# A nanobody interface on glycine cleavage system H protein

The starting design was a 121-residue nanobody (VHH) that met its target, glycine cleavage system H protein, with all three CDR loops. All structures and changes in affinity described here were computed, and none has been checked by experiment.

Target sequence: MSIPTDRTYSETHEWLKVEGDVLTIGLTSYAVDQLTDVTFAEMQPVGTEIGAGDSIGEVESVKTSSDVYSPVGGEIIEVNDEVESSPEILNSDPFEAGWLVKIKISDQGSLGDAMDAEAYSASIA

Starting nanobody: EVQLVESGGGLVQAGGFLRLSCELRGSSFPVVNMAWFRQAPGKEREFVAGMSSKIRYAEFVKGRFTISRDNAKSTVYLQMSSLKPEDTAIYFCARALFGFDFDDPDSYDYWGRGTQVTVSS

Folding the sequences together gives this model.
């Protein structure tokens, strides 16, 4: 699966798509492949105030689990309930249907240091 | 290049205190998925304390150590109290980027060089 060029990437394997003052976060196919089959996903609820570097939720497989992190601080304004109902969406469509949360940004945090698609692809090669 | 730099080790008497620091360098991302391990001479590295969205301690810690972080300083800490001679070891900081098990050393992506803690008497 190719790495989309319309967003940026964290070193902890979140993809980051900014539209105005709203950040959408999901996991890359690389991150999901390390879990193998995702069996559980739970994000913090809408209305949660988070700080830069805070966990927005977690994902699990039978083998292991991982937190999902935000580079920004702000308020979670949307959560993708389809992923919580059907975690396997992360395996099949991590970059589109598998989006996790949307955050209204109040603290840019480390967002300006995120990698573009080319840099991210190099980092996981 | 990402680096983890430990400090704060030293010689202390039994019952004493130390605060270990681990600075994350070469990354502007906040300090997350961090752990402390230790290794005594002739033994395997063993998990001491870890931090993600959850905090986990090895059984032997029994409330004597506290892990914390300061994102502004890109640093994770291990506050050690009620130190015992059996706590003598090199203490290592480790960081995982994604998908890890707190007490599995092979699941961590970066390691510091360690800082010596020696507890006398």
């Amino acid at each position: 699966m190719s790495i989309p060029t319309d967003r940026t990437y964290s070193e902890t394997h979140e993809w980051l798509k900014v539209e105005g003052d709203v950040l959408t976060i999901g996991l890359t196919s690389y991150a999901v492949d390390q879990l193998t089959d995702v069996t559980f996903a739970e994000m913090q609820p809408v209305g949660t105030e988070i700080g830069a570097g805070d966990s927005i939720g977690e994902v699990e497989s039978v083998k292991t689990s991982s937190d999902v992190y935000s580079p920004v601080g702000g308020e979670i304004i949307e959560v993708n309930d389809e992923v919580e109902s059907s975690p396997e969406i992360l395996n099949s469509d991590p970059f589109e249907a598998g989006w996790l949360v949307k955050i209204k940004i109040s603290d840019q945090g480390s967002l300006g240091d995120a990698m573009d698609a080319e840099a991210y692809s190099a980092s996981i090669a | 290049e990402v680096q983890l730099v430990e400090s704060g080790g030293g010689l202390v008497q039994a019952g004493g205190f130390l605060r270990l620091s681990c600075e994350l360098r070469g990354s502007s991302f906040p300090v997350v998925n961090m752990a402390w391990f230790r290794q005594a001479p002739g033994k395997e590295r063993e998990f001491v304390a870890g931090m993600s969205s959850k905090i986990r301690y090895a059984e032997f810690v029994k409330g004597r150590f506290t892990i914390s972080r300061d994102n502004a300083k890109s640093t994770v800490y291990l506050q050690m109290s009620s130190l015992k001679p059996e706590d003598t070891a090199i203490y290592f900081c480790a960081r995982a980027l994604f998908g890890f098990d707190f007490d599995d050393p092979d699941s961590y992506d970066y390691w510091g060089r360690g800082t010596q803690v020696t507890v006398s008497s």

Numbering is sequential along each chain and follows no antibody scheme. In CDR1, Phe29 lay against target Ser10, Glu11, Thr12, Tyr69 and Pro71, while Val32 and Asn33 met target Tyr69. CDR2 bonded to target Asp67 and Glu58 on neighboring strands. In CDR3, Phe98 occupied a largely hydrophobic patch and Arg95 formed a salt bridge with target Glu11. Framework Arg69 paired with target Asp54.

Each trial made several swaps in the parent, the best design up to that point.

## The three loops and their footholds

Trial 1 changed serine 27 to valine and phenylalanine 98 to tyrosine. Ser27 had hydrogen-bonded to target Glu11, and Phe98 had rested on target Leu27, Ala31, Leu35 and Ser66. Predicted affinity fell sharply, and no reliable pose emerged. Valine cannot supply the serine's bond, and tyrosine may have pushed a hydroxyl into nonpolar surroundings.

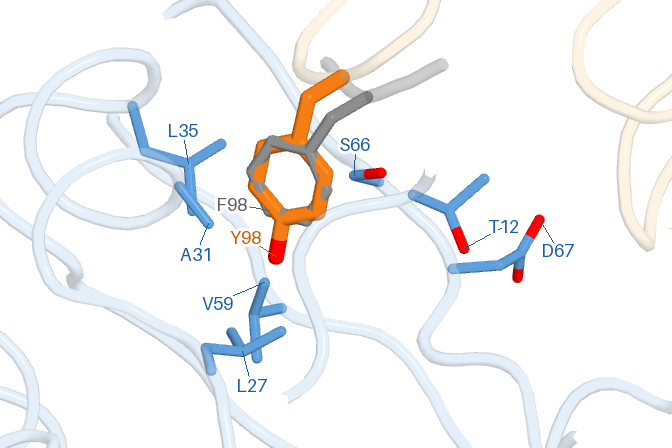
Phenylalanine 98 to tyrosine near target Leu27, Ala31, Leu35 and Ser66, with the old side chain gray, the new one orange and target residues blue. Dashes in these pictures mark polar contacts in a single prediction; the text goes by what most predictions agree on, which may be fewer bonds.

Trial 2 combined valine 31 to isoleucine, valine 32 to proline and aspartate 101 to arginine. Val31 had no steady partner, Val32 leaned on target Tyr69, and Asp101 grazed target Thr64. The result was a large fall in predicted affinity, with the placement uncertain. Proline restricts the backbone and could have distorted CDR1.

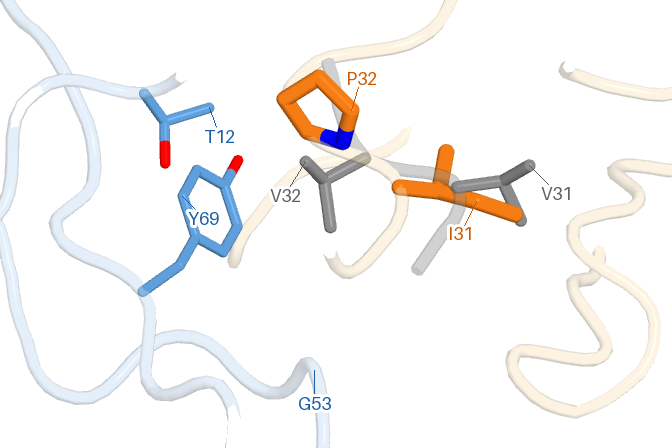
Valine 32 to proline and valine 31 to isoleucine, with target Thr12, Gly53 and Tyr69.

In trial 3, serine 52 went to leucine and serine 53 to asparagine. Both serines had hydrogen-bonded to target Asp67, with Ser53 adding a backbone bond. Predicted affinity fell steeply, leaving no dependable complex. Two small hydroxyls probably fitted around the carboxylate better than larger groups could.

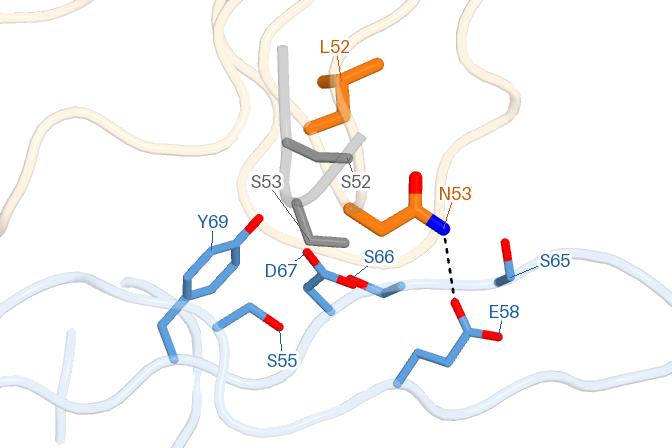
Serine 52 to leucine and serine 53 to asparagine, with target Glu58, Asp67 and Tyr69.

Trial 4 changed serine 27 to tyrosine, valine 32 to tryptophan and phenylalanine 98 to tyrosine, at the contacts with target Glu11, Tyr69 and the hydrophobic patch, respectively. Predicted affinity fell far below the parent's, and the pose was unresolved. All three side chains grew, so crowding was plausible.

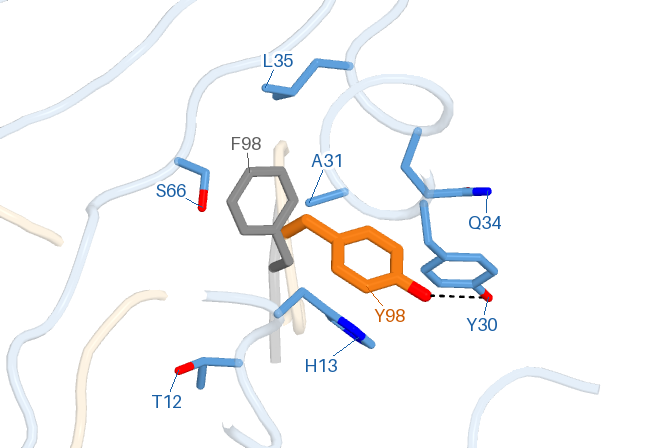
Phenylalanine 98 to tyrosine, with target Ala31, Gln34, Leu35 and Ser66.

Trial 5 made phenylalanine 29 to glycine, glycine 99 to alanine and phenylalanine 100 to methionine. Phe29 had covered the target's Ser10–Thr12 stretch, Tyr69 and Pro71. Gly99 had made a backbone hydrogen bond to target Ser66, and Phe100 had skimmed target Thr64 and Ser65. Predicted affinity rose, and this design became the parent. Gly29 only brushed target Ser110, Ala99 kept the backbone bond, Met100 lightly met target Ser65, and Phe98 gained packing against target Gln34. The loops may have settled better, but the contacts did not readily explain a gain after so much packing was lost.

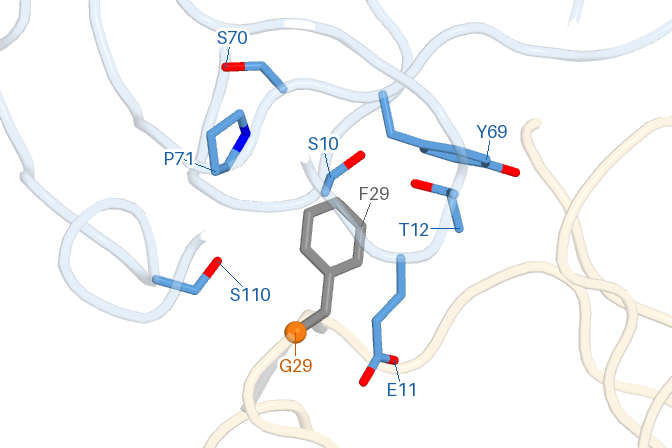
Phenylalanine 29 to glycine, with target Ser10, Glu11, Thr12, Tyr69, Pro71 and Ser110.

## The target's acidic residues and Tyr69

Trial 6 paired serine 53 to asparagine with lysine 54 to arginine, residues that had held target Asp67 by hydrogen bonds and Glu58 by a salt bridge. Predicted affinity fell heavily, with no trustworthy pose. Arginine preserved the charge, which suggested a problem of fit at one or both positions.

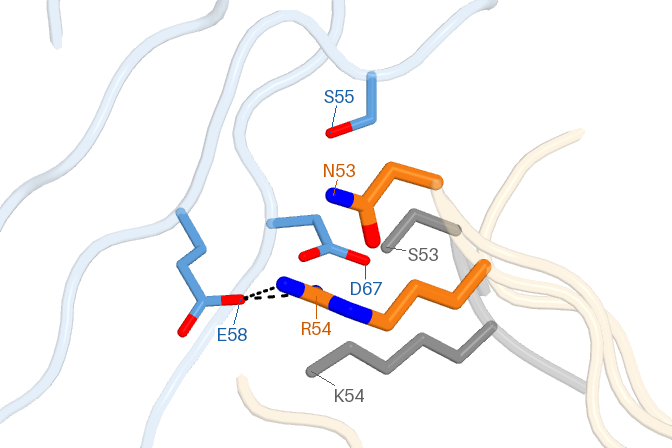
Serine 53 to asparagine and lysine 54 to arginine, with target Ser55, Glu58 and Asp67.

Trial 7 changed glycine 29 to tyrosine and valine 32 to proline, where the parent grazed target Ser110 and packed against Tyr69. A steep fall in predicted affinity followed, and the docking was uncertain. Losing a flexible glycine while adding proline may have strained CDR1.

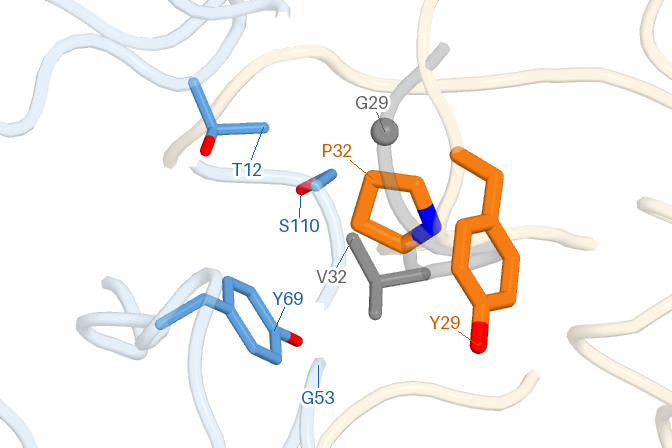
Glycine 29 to tyrosine and valine 32 to proline, overlaid on the parent's pose, with target Thr12, Tyr69 and Ser110.

The swaps in trial 8 were serine 52 to aspartate and leucine 97 to isoleucine. Ser52 had bonded to target Asp67, while Leu97 lay at the edge of target Glu11, Thr12 and His13. Predicted affinity fell greatly, and no convincing complex formed. Repulsion between the new aspartate and Asp67 was a likely contributor.

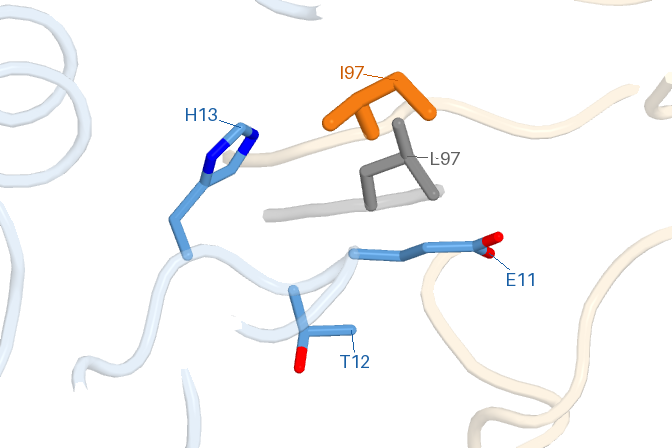
Leucine 97 to isoleucine, with target Glu11, Thr12 and His13.

Trial 9 introduced glycine 26 to histidine and serine 28 to lysine. Gly26 had been in marginal contact with target Glu11, and Ser28 lay against target Asp113. Predicted affinity rose, and both swaps were carried forward. His26 and Lys28 kept those same contacts. No new salt bridge appeared, although a positive charge near this acidic surface may have helped.

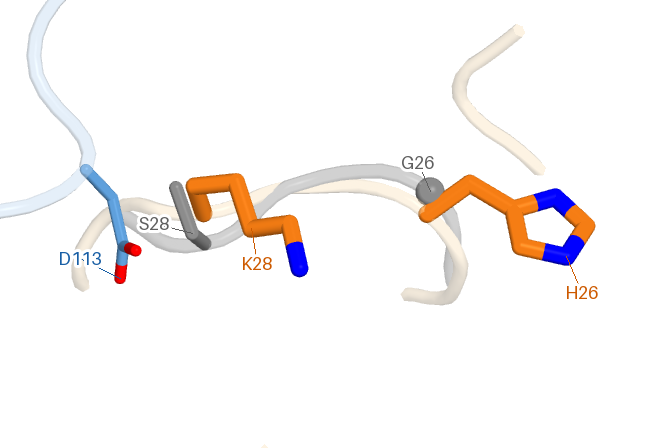
Serine 28 to lysine and glycine 26 to histidine, with target Asp113.

Trial 10 changed serine 27 to arginine, lysine 28 to arginine and serine 53 to aspartate, at the contacts with target Glu11, Asp113 and Asp67, respectively. Predicted affinity fell markedly, and the pose could not be trusted. The swaps removed two hydrogen-bonding serines and probably set like charges together at Asp67.

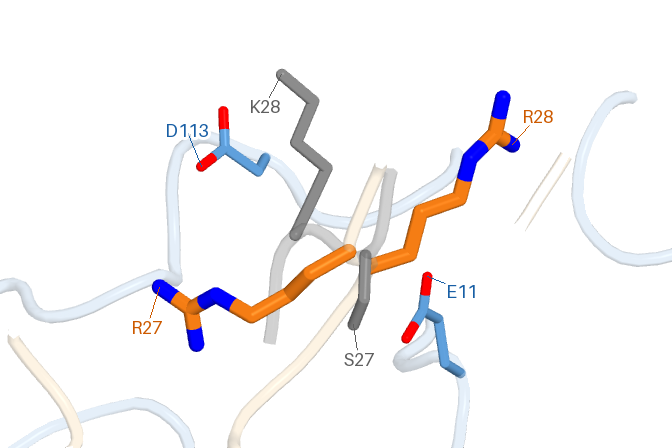
Serine 27 to arginine and lysine 28 to arginine, overlaid on the parent's pose, with target Glu11 and Asp113.

In trial 11, serine 27 went to asparagine and asparagine 33 to leucine. Ser27 had bonded to target Glu11, and Asn33 had both packed against and hydrogen-bonded to target Tyr69. Predicted affinity fell a long way, with no clear placement. Leucine is close to asparagine in size but lacks the amide, so a lost bond to Tyr69 may have mattered.

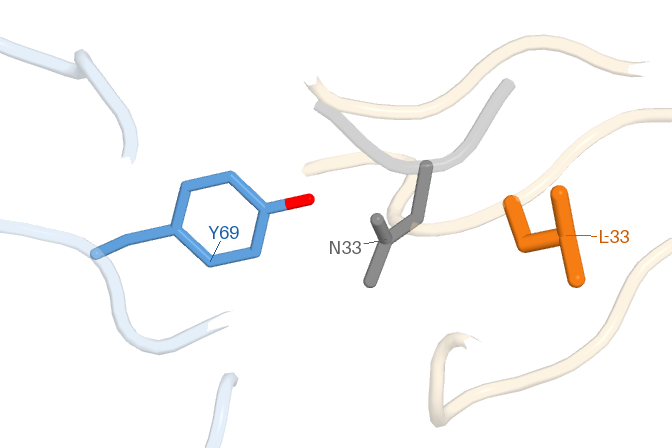
Asparagine 33 to leucine, with target Tyr69.

Trial 12 replaced both partners of target Asp67, changing serine 52 to threonine and serine 53 to arginine. There was a large fall in predicted affinity and no reliable pose. Even a retained hydroxyl and a complementary charge did not suffice, consistent with limited room at this site.

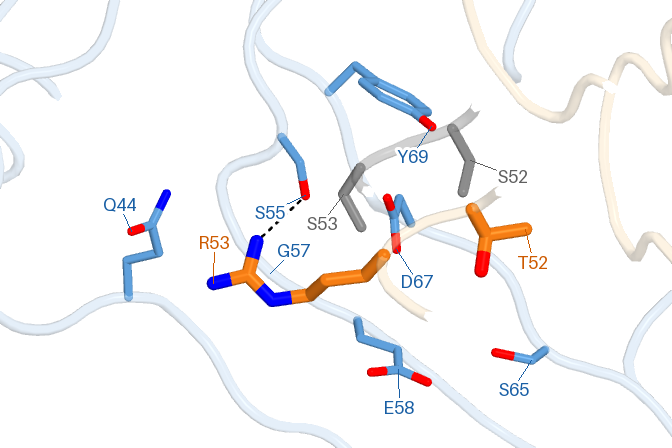
Serine 52 to threonine and serine 53 to arginine, with target Glu58, Asp67 and Tyr69.

Trial 13 combined glycine 29 to valine, serine 52 to aspartate and leucine 97 to glycine. Gly29 had skimmed target Glu11 and Ser110, Ser52 had bonded to Asp67, and Leu97 had brushed Glu11 through His13. Predicted affinity fell sharply, leaving the pose in doubt. Charge repulsion at Asp67 was again plausible, as was altered flexibility in CDR1 and CDR3.

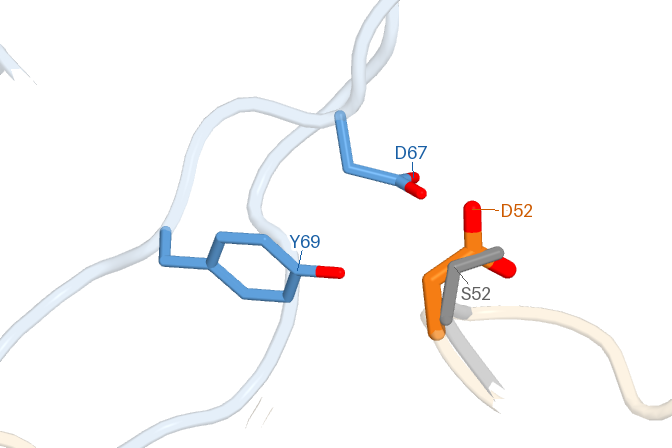
Serine 52 to aspartate, overlaid on the parent's pose, with target Asp67 and Tyr69.

## The target loops around Pro71 and the hydrophobic patch

Trial 14 changed proline 30 to tyrosine and aspartate 109 to histidine. Pro30 had rested on target Gly53, whereas Asp109 had no consistent partner. Predicted affinity rose, making this the new parent. Tyr30 packed against target Ala52, Gly53, Pro71 and Ser110 and hydrogen-bonded to the backbone of the last two, while His109 made no steady contact. A ring and hydroxyl bridging these loops offered the likeliest explanation, although the swap was not tested alone.

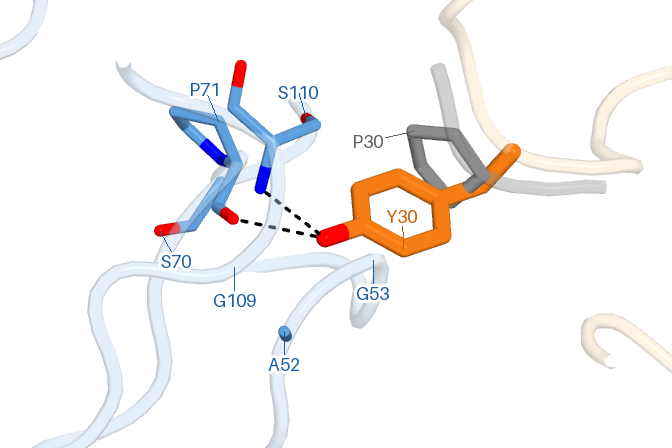
Proline 30 to tyrosine, with target Ala52, Gly53, Pro71 and Ser110.

Trial 15 made serine 27 to asparagine and glycine 29 to asparagine. Ser27 had hydrogen-bonded to target Glu11, which Gly29 only grazed. Predicted affinity fell, though less than in the earlier losses. Asn29 bonded to target Ser110 and Leu97 gained packing on Glu11, but Asn27 barely reached Glu11 and Tyr30 lost its bond to the Pro71 backbone. The two lost bonds apparently outweighed the gains.

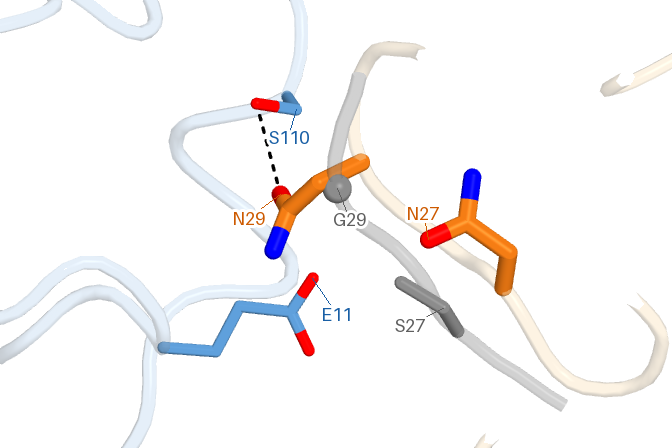
Serine 27 to asparagine and glycine 29 to asparagine, with target Glu11 and Ser110.

Trial 16 changed serine 27 to methionine, tyrosine 30 to isoleucine and leucine 97 to glutamine. Ser27 had bonded to target Glu11, Tyr30 had bridged the loops around target Pro71, and Leu97 had lightly touched target Glu11 through His13. Predicted affinity fell steeply, without a credible pose. Neither methionine nor isoleucine could replace the lost hydroxyls, which probably contributed.

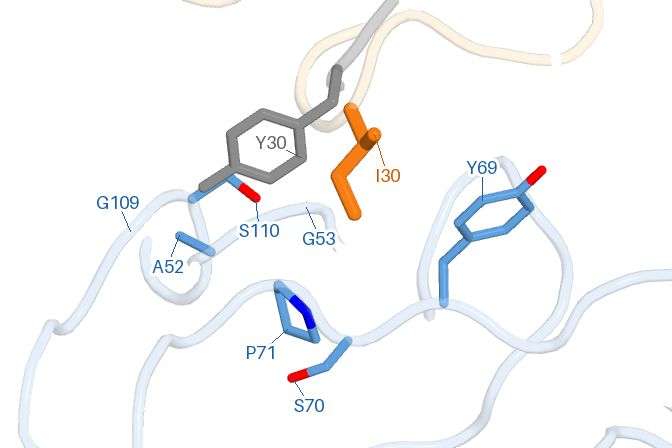
Tyrosine 30 to isoleucine, with target Ala52, Gly53, Pro71 and Ser110.

Trial 17 paired asparagine 33 to glutamate with phenylalanine 98 to histidine. Asn33 had held target Tyr69, and Phe98 had lain against target Leu27, Ala31, Gln34, Leu35 and Ser66. Predicted affinity fell severely, and the placement was unresolved. Glutamate brought negative charge to an acidic face, and the polar histidine probably suited the hydrophobic patch poorly.

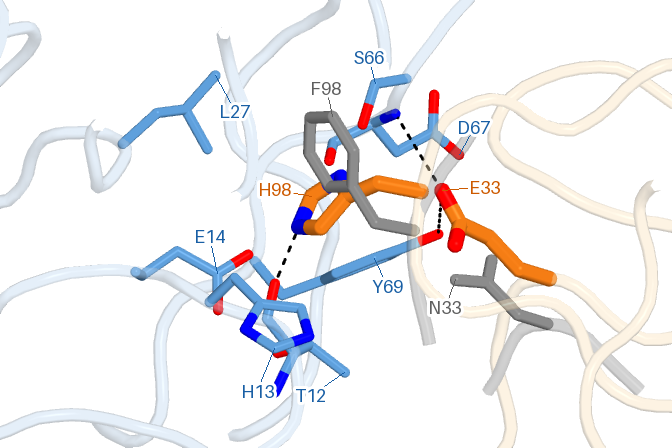
Asparagine 33 to glutamate and phenylalanine 98 to histidine, with target Leu27, Ser66, Asp67 and Tyr69.

## The interface as a whole

The best design came from trial 14 and carried His26, Lys28, Gly29, Tyr30, Ala99, Met100 and His109. Its predicted affinity was far above the starting design's, and its interface was modeled with confidence.

Final nanobody: EVQLVESGGGLVQAGGFLRLSCELRHSKGYVVNMAWFRQAPGKEREFVAGMSSKIRYAEFVKGRFTISRDNAKSTVYLQMSSLKPEDTAIYFCARALFAMDFDDPDSYHYWGRGTQVTVSS

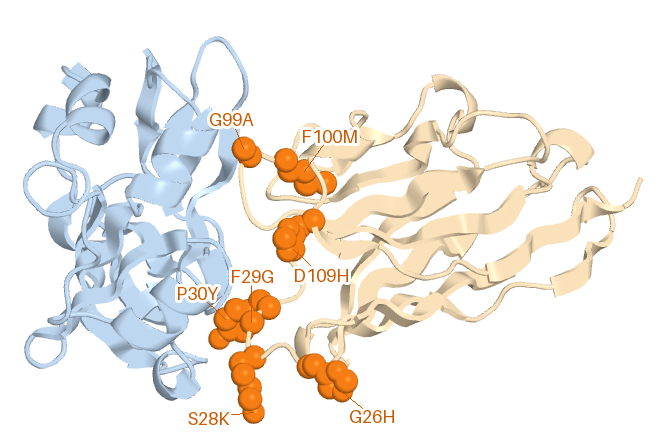
The final complex, with the target pale blue, the nanobody pale orange and side chains that differ from the start as orange spheres.

The predictions favored small hydroxyl side chains against the target's carboxylates, with binder Ser27 at Glu11 and Ser52 and Ser53 at Asp67. Binder Lys54 and Arg95 supplied salt bridges to target Glu58 and Glu11, and Lys28 lay against Asp113. Target Tyr69 was suited by a compact valine at binder position 32 and an amide at 33. The favored rings were Phe98 on the hydrophobic patch and Tyr30 between the target loops, accompanied by glycine at 29 and a backbone bond from position 99 to target Ser66.

The predictions argued against acidic side chains facing Asp67 or Tyr69, larger replacements for the three serines, proline at 32 and a more polar ring at 98. Because every trial combined swaps, these preferences remained inferences from groups of changes.